Nanobody variants against a bacterial DUF4258 domain-containing protein

A phenylalanine in a short loop between two strands marks the binding site on the target, a bacterial DUF4258 domain-containing protein. The site also takes in leucines and isoleucines on the strands, a second loop bearing a histidine, and several charged side chains. The structures and binding effects described here may be plausible, but all were computed and none was measured.

Target sequence: MRRPPKTPNLLSKVGHCLDQGRYLDTRHASLRQRQRWISRIEVLYVLRNGFHEQRKDKFDMAFKSWNYAVRGKTIDKRDLRIIVSFDENNMLIITAIELS

Starting nanobody: QVQLQESGGGLVQAGGSLRLSCAASGRTISRYEMGWYRQAPGKEREFVATIFYNSYARYADSVKGRFTISRDNAKNTVYLQMNSLKPEDTAVYYCAAVVRDGPDKVLSDPNDVDYWGQGTQVTVSS

Predicted structure:
């Protein structure tokens, strides 16, 4: 089985979904005891201002679709990687990772 | 510790419907990604559907449009409504749960599943 091609312009698609409010935050509430919570505001900032970290994209065999990595720094200089996927109508925010 | 118990399986004719239930005990499931897998004889366990804590649902292509996953957090229960059943849907159906405490864990990867139910048999006759 061949994988479908990746979206050719991820950041444009991300920005369009944000502009139209077509996104869902599907992250589990982060643990507050040991790690700083990553707010939705911080996630959206990185999605709008970050870059496509292509080497961190991952194919999901169950959905036969790509999960994409967008990476960037928040205003407070937190280095984040945001994993997104797309359903028929929405961008899904799958997880957010703070990099050291 | 979470225990998952499926019910609602059985024998049904092709074109029929069944509703599976997965009752959770031990902890509330409100913060878990929950879902269903199935395993036909001689085959590997196959992803069927997932529902996120915010009730957004995703489905495998083979069941999209026919199956609907839902959750009732007050009853600590997840449901799978299966319509337009086909003989190919014959399998043991397993409830699954993921505590998404790691950045890469998803229910659609079976290696990420933290809790499995015991399974319920669904048999679809032609």
């Amino acid at each position: 089985m061949r994988r479908p091609p990746k979206t050719p312009n991820l950041l444009s698609k991300v920005g369009h979904c944000l502009d139209q409010g077509r996104y869902l935050d599907t992250r589990h509430a982060s643990l507050r005891q040991r790690q700083r919570w990553i707010s939705r505001i911080e996630v959206l900032y990185v999605l709008r201002n970050g870059f496509h970290e292509q080497r961190k994209d991952k194919f999901d065999m169950a959905f036969k679709s790509w999960n994409y990595a967008v990476r960037g720094k928040t205003i407070d200089k937190r280095d984040l990687r945001i994993i997104v996927s797309f359903d028929e109508n929405n961008m899904l925010i799958i997880t957010a990772i703070e990099l050291s | 510790q979470v225990q998952l118990q499926e019910s609602g399986g059985g024998l049904v004719q092709a074109g029929g419907s069944l509703r599976l239930s997965c009752a959770a005990s031990g902890r509330t499931i409100s913060r878990y990604e929950m879902g269903w897998y199935r395993q036909a004889p001689g085959k590997e366990r196959e992803f069927v559907a997932t529902i996120f804590y915010n009730s957004y649902a995703r489905y495998a292509d083979s069941v999209k449009g026919r199956f609907t996953i839902s959750r009732d957090n007050a009853k600590n229960t997840v449901y799978l409504q299966m319509n337009s059943l086909k003989p190919e849907d014959t399998a043991v159906y397993y409830c699954a749960a993921v505590v998404r405490d790691g950045p890469d864990k998803v229910l659609s990867d079976p290696n990420d599943v933290d809790y499995w139910g015991q399974g319920t048999q669904v048999t679809v006759s032609s």

Residues are numbered sequentially along each chain, not by an antibody scheme. In the starting model, the binder's CDR2 lay along target residues Leu24 to His28 and reached Phe63, Asp87 and Leu92. CDR1 met target His28 and Ala29, while CDR3 touched both of these loops and the strand carrying Thr95 and Ile97. Each variant was made from the current lead, meaning the best design at that point, and compared with it.

1. With R58V, the binder was predicted to grip the target far more loosely than the starting design did. Arg58, in CDR2, had rested against target Phe63 and Leu92, and the valine variant could not be placed reliably. A short, branched side chain probably could not span these hydrophobic residues as the long stem of arginine did.

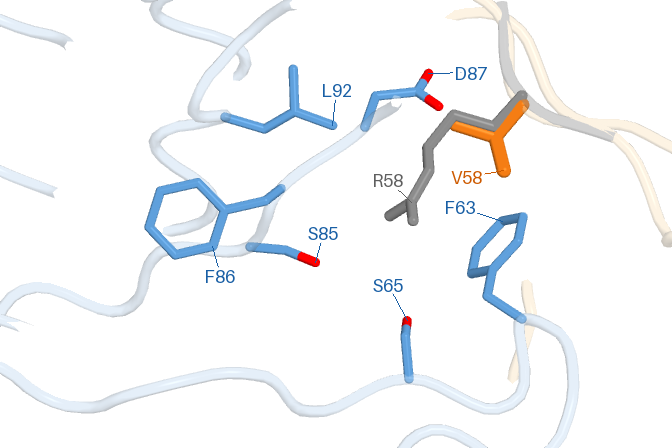
R58V laid onto the earlier design's pose, with the old side chain gray, the new one orange, and target Phe63, Ser65, Ser85, Phe86, Asp87 and Leu92 blue. Only one of the repeated predictions is pictured each time, with dashes for its possible hydrogen bonds; the text goes by what most predictions agree on, which may be fewer bonds.

2. Judged against the current lead, the S108K variant's predicted hold was far looser. Ser108, in CDR3, had hydrogen-bonded to target Asp60 and sat against Phe63. No dependable binding pose emerged with lysine. Although its charge complements aspartate, it may have been too long for a spot that suited a small hydroxyl.

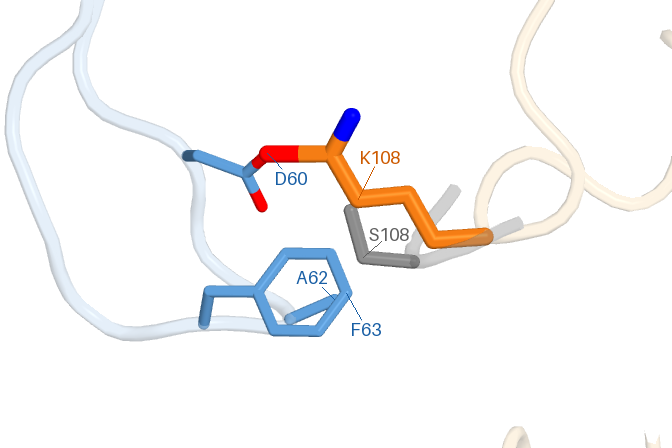
S108K beside target Asp60, Ala62 and Phe63.

3. The computed outcome of R58I with R100H was a large loss of engagement. Binder Arg58 had covered target Phe63 and Leu92, while Arg100 in CDR3 had hydrogen-bonded to the target's Thr26 backbone and leaned on His28. The variant's position on the target was uncertain, and this pair alone could not show which swap was responsible.

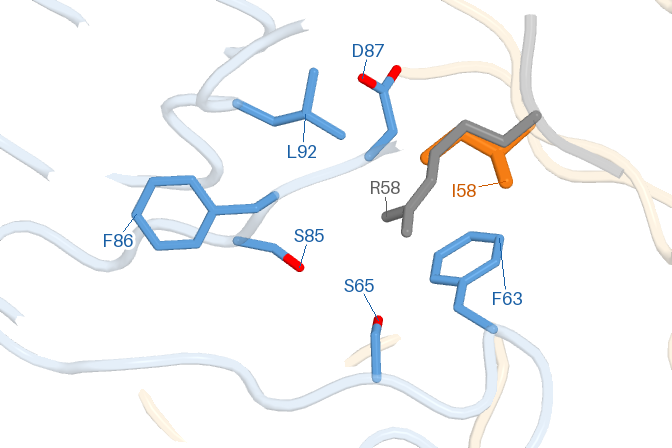
R58I among target Phe63, Ser65, Ser85, Phe86, Asp87 and Leu92.

4. Once R58H was made, the binder was expected to grip much more loosely than the current lead. No trustworthy pose remained to show histidine taking over the contacts with target Phe63 and Leu92. Its ring offers a flat face, but it probably lacked arginine's reach or its steady positive charge.

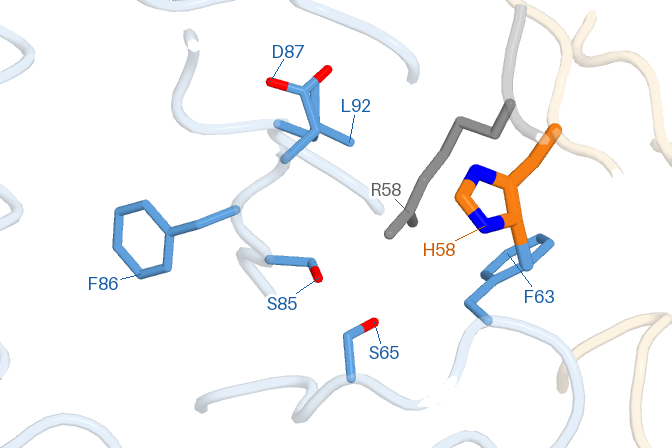
R58H with target Phe63, Ser65, Ser85, Phe86, Asp87 and Leu92.

5. The variant combining A57V and Y59F had a looser modelled hold than the current lead. Of these CDR2 residues, Ala57 had made no lasting target contact and Tyr59 had only grazed target Phe63. The variant had no well-defined pose, and such sparse contacts did not explain the loss. Both swaps flanked binder Arg58 and might have disturbed its placement.

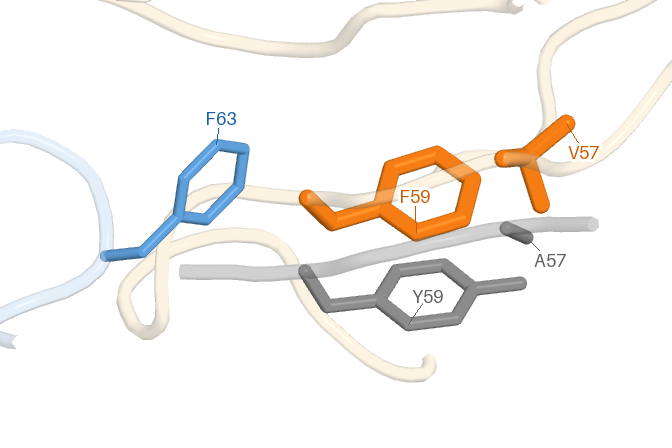
A57V and Y59F near target Phe63.

6. For predicted engagement, F52Y was an improvement. This CDR2 ring lay against target Thr26 both before and after the swap, so no new contact accounted for the gain. Tyrosine kept the aromatic surface and added a hydroxyl, which may have suited the partly polar surroundings. The swap was carried forward.

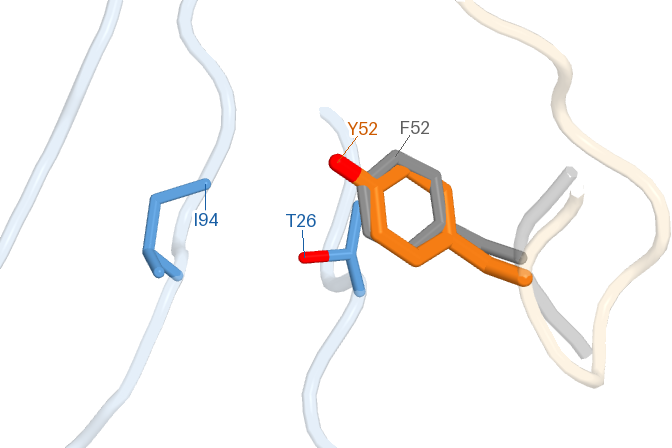
F52Y beside target Thr26 and Ile94.

7. With D101Y, the computed grip was looser than the current lead's. Asp101, in CDR3, had only brushed target Ser30, whereas tyrosine settled against Ser30 and Arg34. Meanwhile, binder Tyr53 lost its contact with target His28. The bulky ring may have made its own contacts at the expense of the fit nearby.

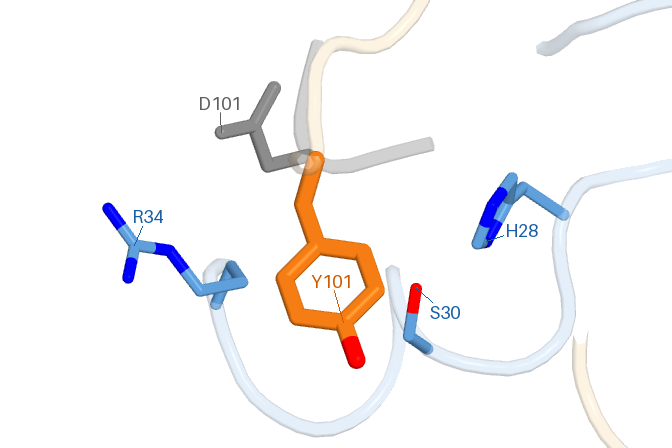
D101Y with target His28, Ser30 and Arg34.

8. Compared with the current lead, the Y52S variant was predicted to hold less firmly. Serine still touched target Thr26, and backbone hydrogen bonds appeared from binder Arg31 to target Ala29 and from binder Lys105 to target His28. These apparently did not make up for the missing ring, suggesting that a hydroxyl alone was not enough at position 52.

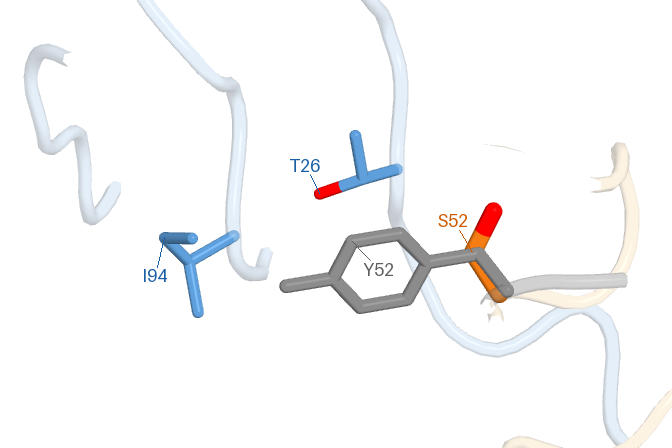
Y52S beside target Thr26 and Ile94.

9. R100L brought essentially no change in modelled engagement. In the current lead, Arg100 had hydrogen-bonded through its backbone to target Ser30 and through its side chain to the Ile94 backbone. Leucine found no regular partner. Binder Asp101 gained a salt bridge with target Arg34, while binder Pro103 left target Ile97, so gains and losses may have cancelled. The swap was not kept.

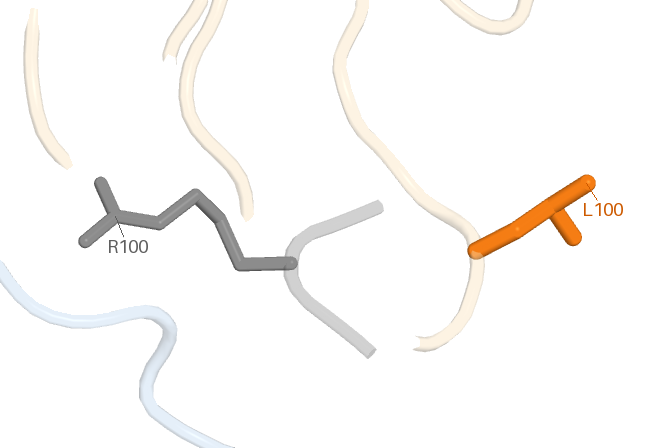
R100L with the old binder laid onto the new pose and no target residue close enough to draw.

10. Once R58I was made alone, the binder was predicted to grip far more loosely than the current lead. Arginine's packing against target Phe63 and Leu92 gave way to a complex that could not be modelled with confidence. Alongside valine and histidine, this suggested that hydrophobicity or bulk could not substitute for a long, flexible, charged side chain.

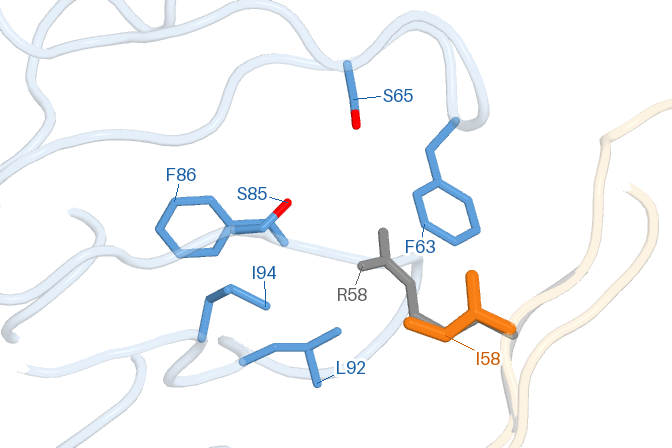
R58I laid onto the earlier design's pose, with target Phe63, Ser65, Ser85, Phe86, Leu92 and Ile94.

11. With D101E and G102D together, the expected hold was neither firmer nor looser than the current lead's. In CDR3, Asp101 had skimmed target Ser30 and Gly102 had lacked a stable contact. The longer Glu101 reached target Leu31, and Asp102 lightly met His28 and Leu31. Neither acid formed a salt bridge, which may explain the lack of benefit, and neither was retained.

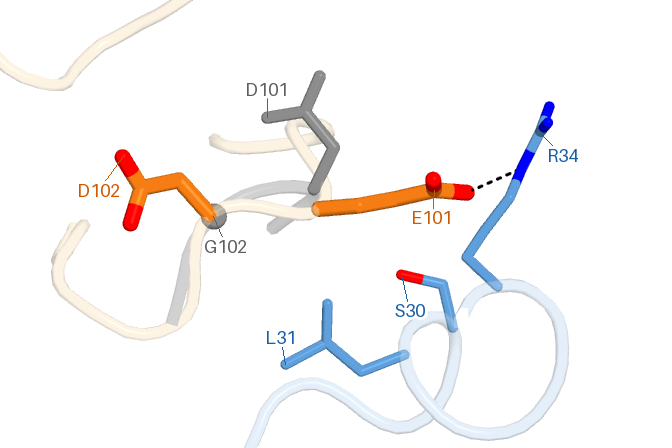
D101E and G102D near target Ser30, Leu31 and Arg34.

12. The predicted outcome of R31N with P103T was improved engagement. In CDR1, Arg31 had made only glancing contact with target His28 and Ala29, whereas the compact Asn31 sat against Ala29 and hydrogen-bonded to its backbone. In CDR3, Thr103 kept proline's backbone hydrogen bond to target Thr95 but gave up the contact with Ile97. Binder Arg100 also came to rest on target Ile94. This variant did not separate the effects of the two swaps, and both were carried forward.

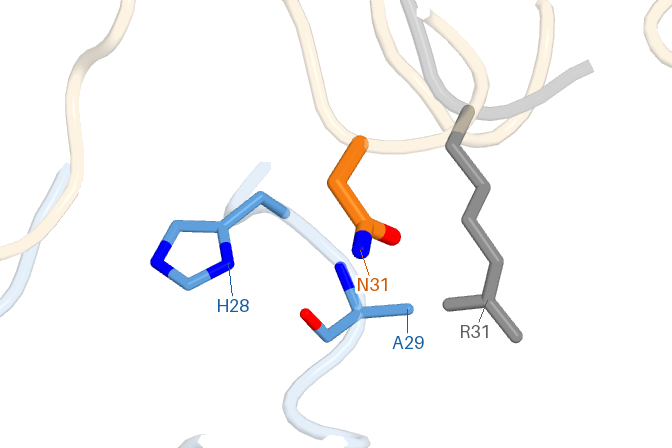
R31N beside target His28 and Ala29.

13. After R100T, the binder was computed to grip more tightly than the current lead. Arg100 had hydrogen-bonded to target Thr26 and to the backbones of Thr26 and Ile94, besides lying against Ile94. Threonine gave up those bonds, stayed against Ile94 and bonded through its own backbone to target Thr95. Binder Tyr52 now reached Ile94 too. The smaller side chain plausibly let both CDR2 and CDR3 settle onto this strand, and the swap was kept.

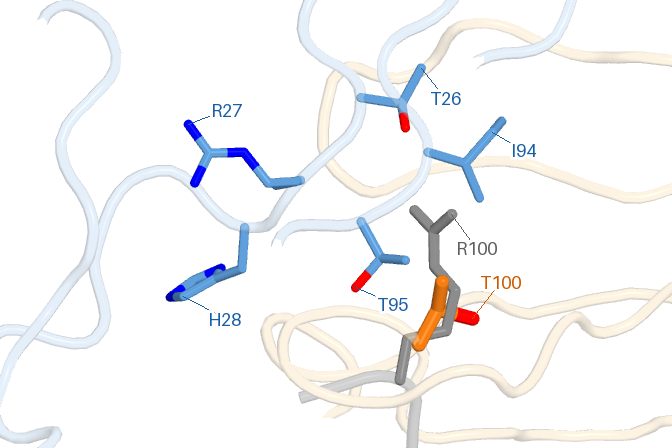
R100T with target Thr26, Arg27, His28, Ile94 and Thr95.

14. Against the updated lead, the D101Y variant's modelled hold was looser. Asp101 had by now been lying against target Arg27, and tyrosine met Arg34 instead. Binder Tyr52 lost target Ile94, and binder Thr100 lost its backbone bond to target Thr95. As in variant 7, a large ring here seemed to unsettle other parts of the interface.

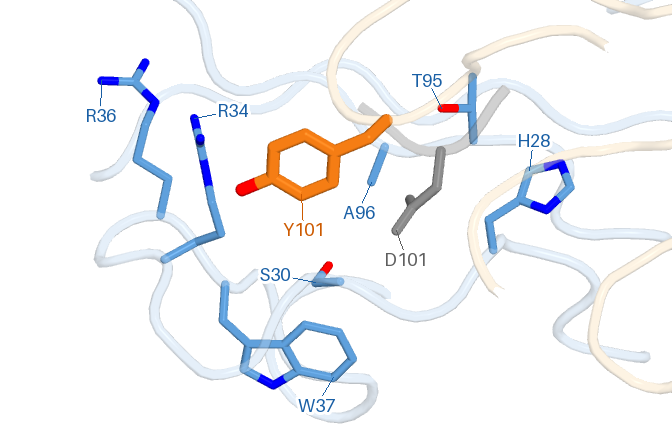
D101Y among target His28, Ser30, Arg34, Arg36, Trp37, Thr95 and Ala96.

15. Y53T left predicted engagement about unchanged. Tyr53, in CDR2, had lain across target Arg27 and His28. Threonine kept the His28 contact and hydrogen-bonded to the backbones of Thr26 and His28, while binder Asn54 gained a bond between its own backbone and that of target Thr26. Polar contacts appeared to compensate for the lost aromatic surface. The lead kept Tyr53.

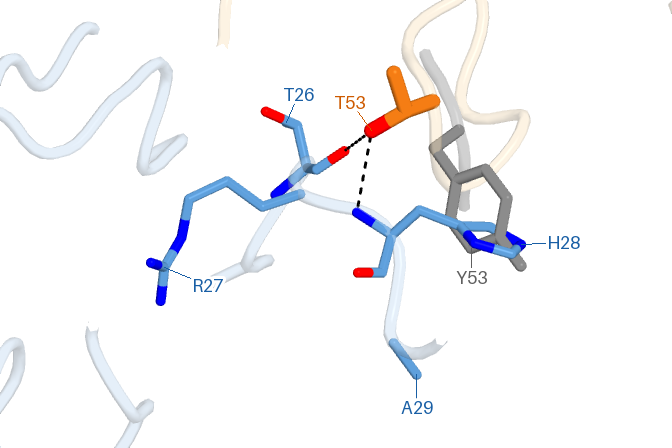
Y53T beside target Thr26, Arg27, His28 and Ala29.

16. Once T103P was made, the expected grip was far looser than the current lead's. Proline preserved the backbone bond to target Thr95 and added contact with Ile97, and binder Asn31 gained contacts with target Ala29. However, binder Tyr52 and Tyr53 parted from target Ile94 and His28, respectively, and binder Thr100 lost its bond to Thr95. Proline's rigid ring may have kept CDR3 from following the strand. This reversal suggested that P103T had contributed to the gain in variant 12.

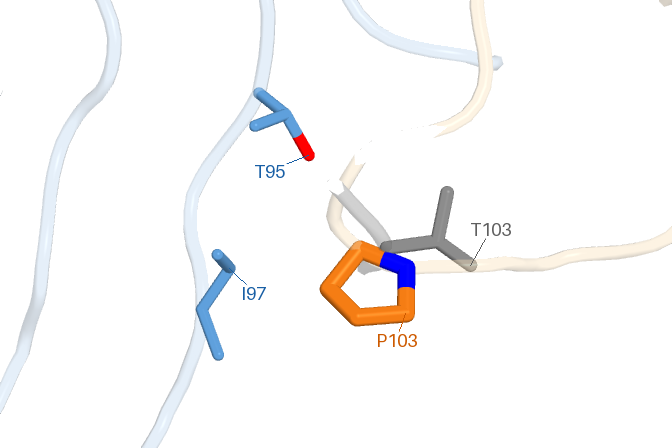
T103P with target Thr95 and Ile97.

17. Judged against the current lead, the G102D variant's computed hold was looser. The Gly102 backbone had hydrogen-bonded to target Thr95 and to the backbone of Ala96. Aspartate bonded instead to target Gln35 and the Glu98 backbone, and binder Tyr52 lost target Ile94. Glycine probably mattered once CDR3 lay along the strand, which could explain why the same swap was tolerated, alongside D101E, in variant 11.

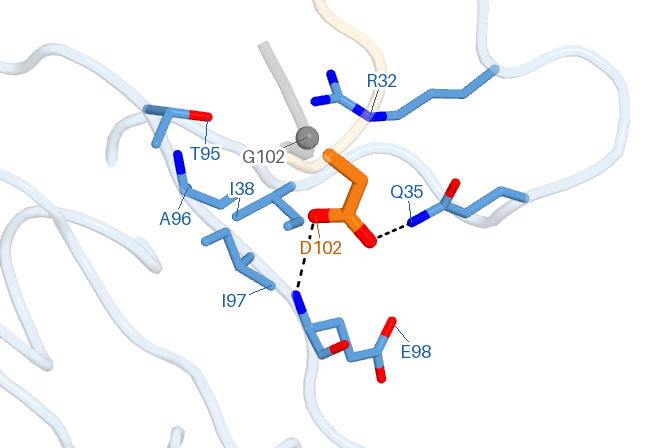
G102D among target Arg32, Gln35, Ile38, Thr95, Ala96, Ile97 and Glu98.

The best design overall was variant 13, which carried F52Y, R31N, P103T and R100T. It was predicted to bind far better than the starting design, and its interface was modelled with confidence.

Final nanobody: QVQLQESGGGLVQAGGSLRLSCAASGRTISNYEMGWYRQAPGKEREFVATIYYNSYARYADSVKGRFTISRDNAKNTVYLQMNSLKPEDTAVYYCAAVVTDGTDKVLSDPNDVDYWGQGTQVTVSS

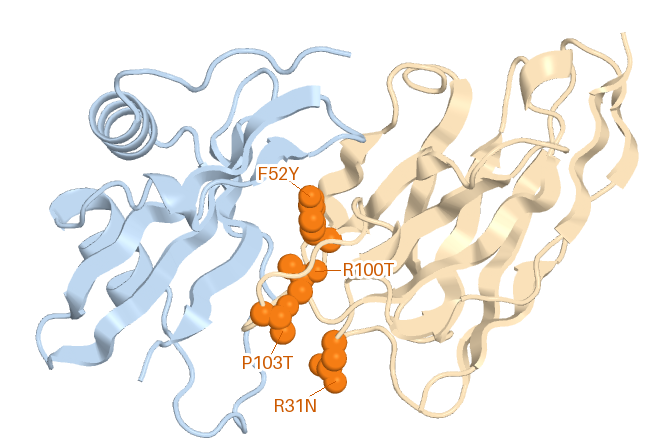
The whole final complex, with the target pale blue, the binder pale orange and the side chains that differ from the start as orange spheres.

Around target Phe63, the predictions favored a long arginine at binder position 58, spanning to target Leu92, and a small serine at 108, bonded to target Asp60. Along the target strand from Ile94 to Ala96, they favored tyrosine at binder position 52, threonine at 100 and 103, and glycine at 102, with the CDR3 backbone supplying the hydrogen bonds. At the target's His28 loop, binder position 53 accepted tyrosine or threonine. Binder Asn31 bonded to His28 in the final model, though its own contribution was never isolated.

Other modelled contacts were not tested by any swap. Binder Phe47 lay on target Ala62 and Phe63, binder Asn54 bonded to the target's Asp25 backbone, and binder Tyr56 met target Leu24, Leu92 and Asp87. Salt bridges joined binder Lys64 to target Glu88, and binder Asp109 and Asp112 to target Lys58.

In the binder, the predictions weighed most heavily against valine, isoleucine or histidine at 58, lysine at 108 and proline at 103. They also disfavored serine at 52, tyrosine at 101, aspartate alone at 102, and A57V paired with Y59F. Overall, they favored keeping CDR2's packing intact and giving CDR3 compact residues that let its backbone lie close to the target strand.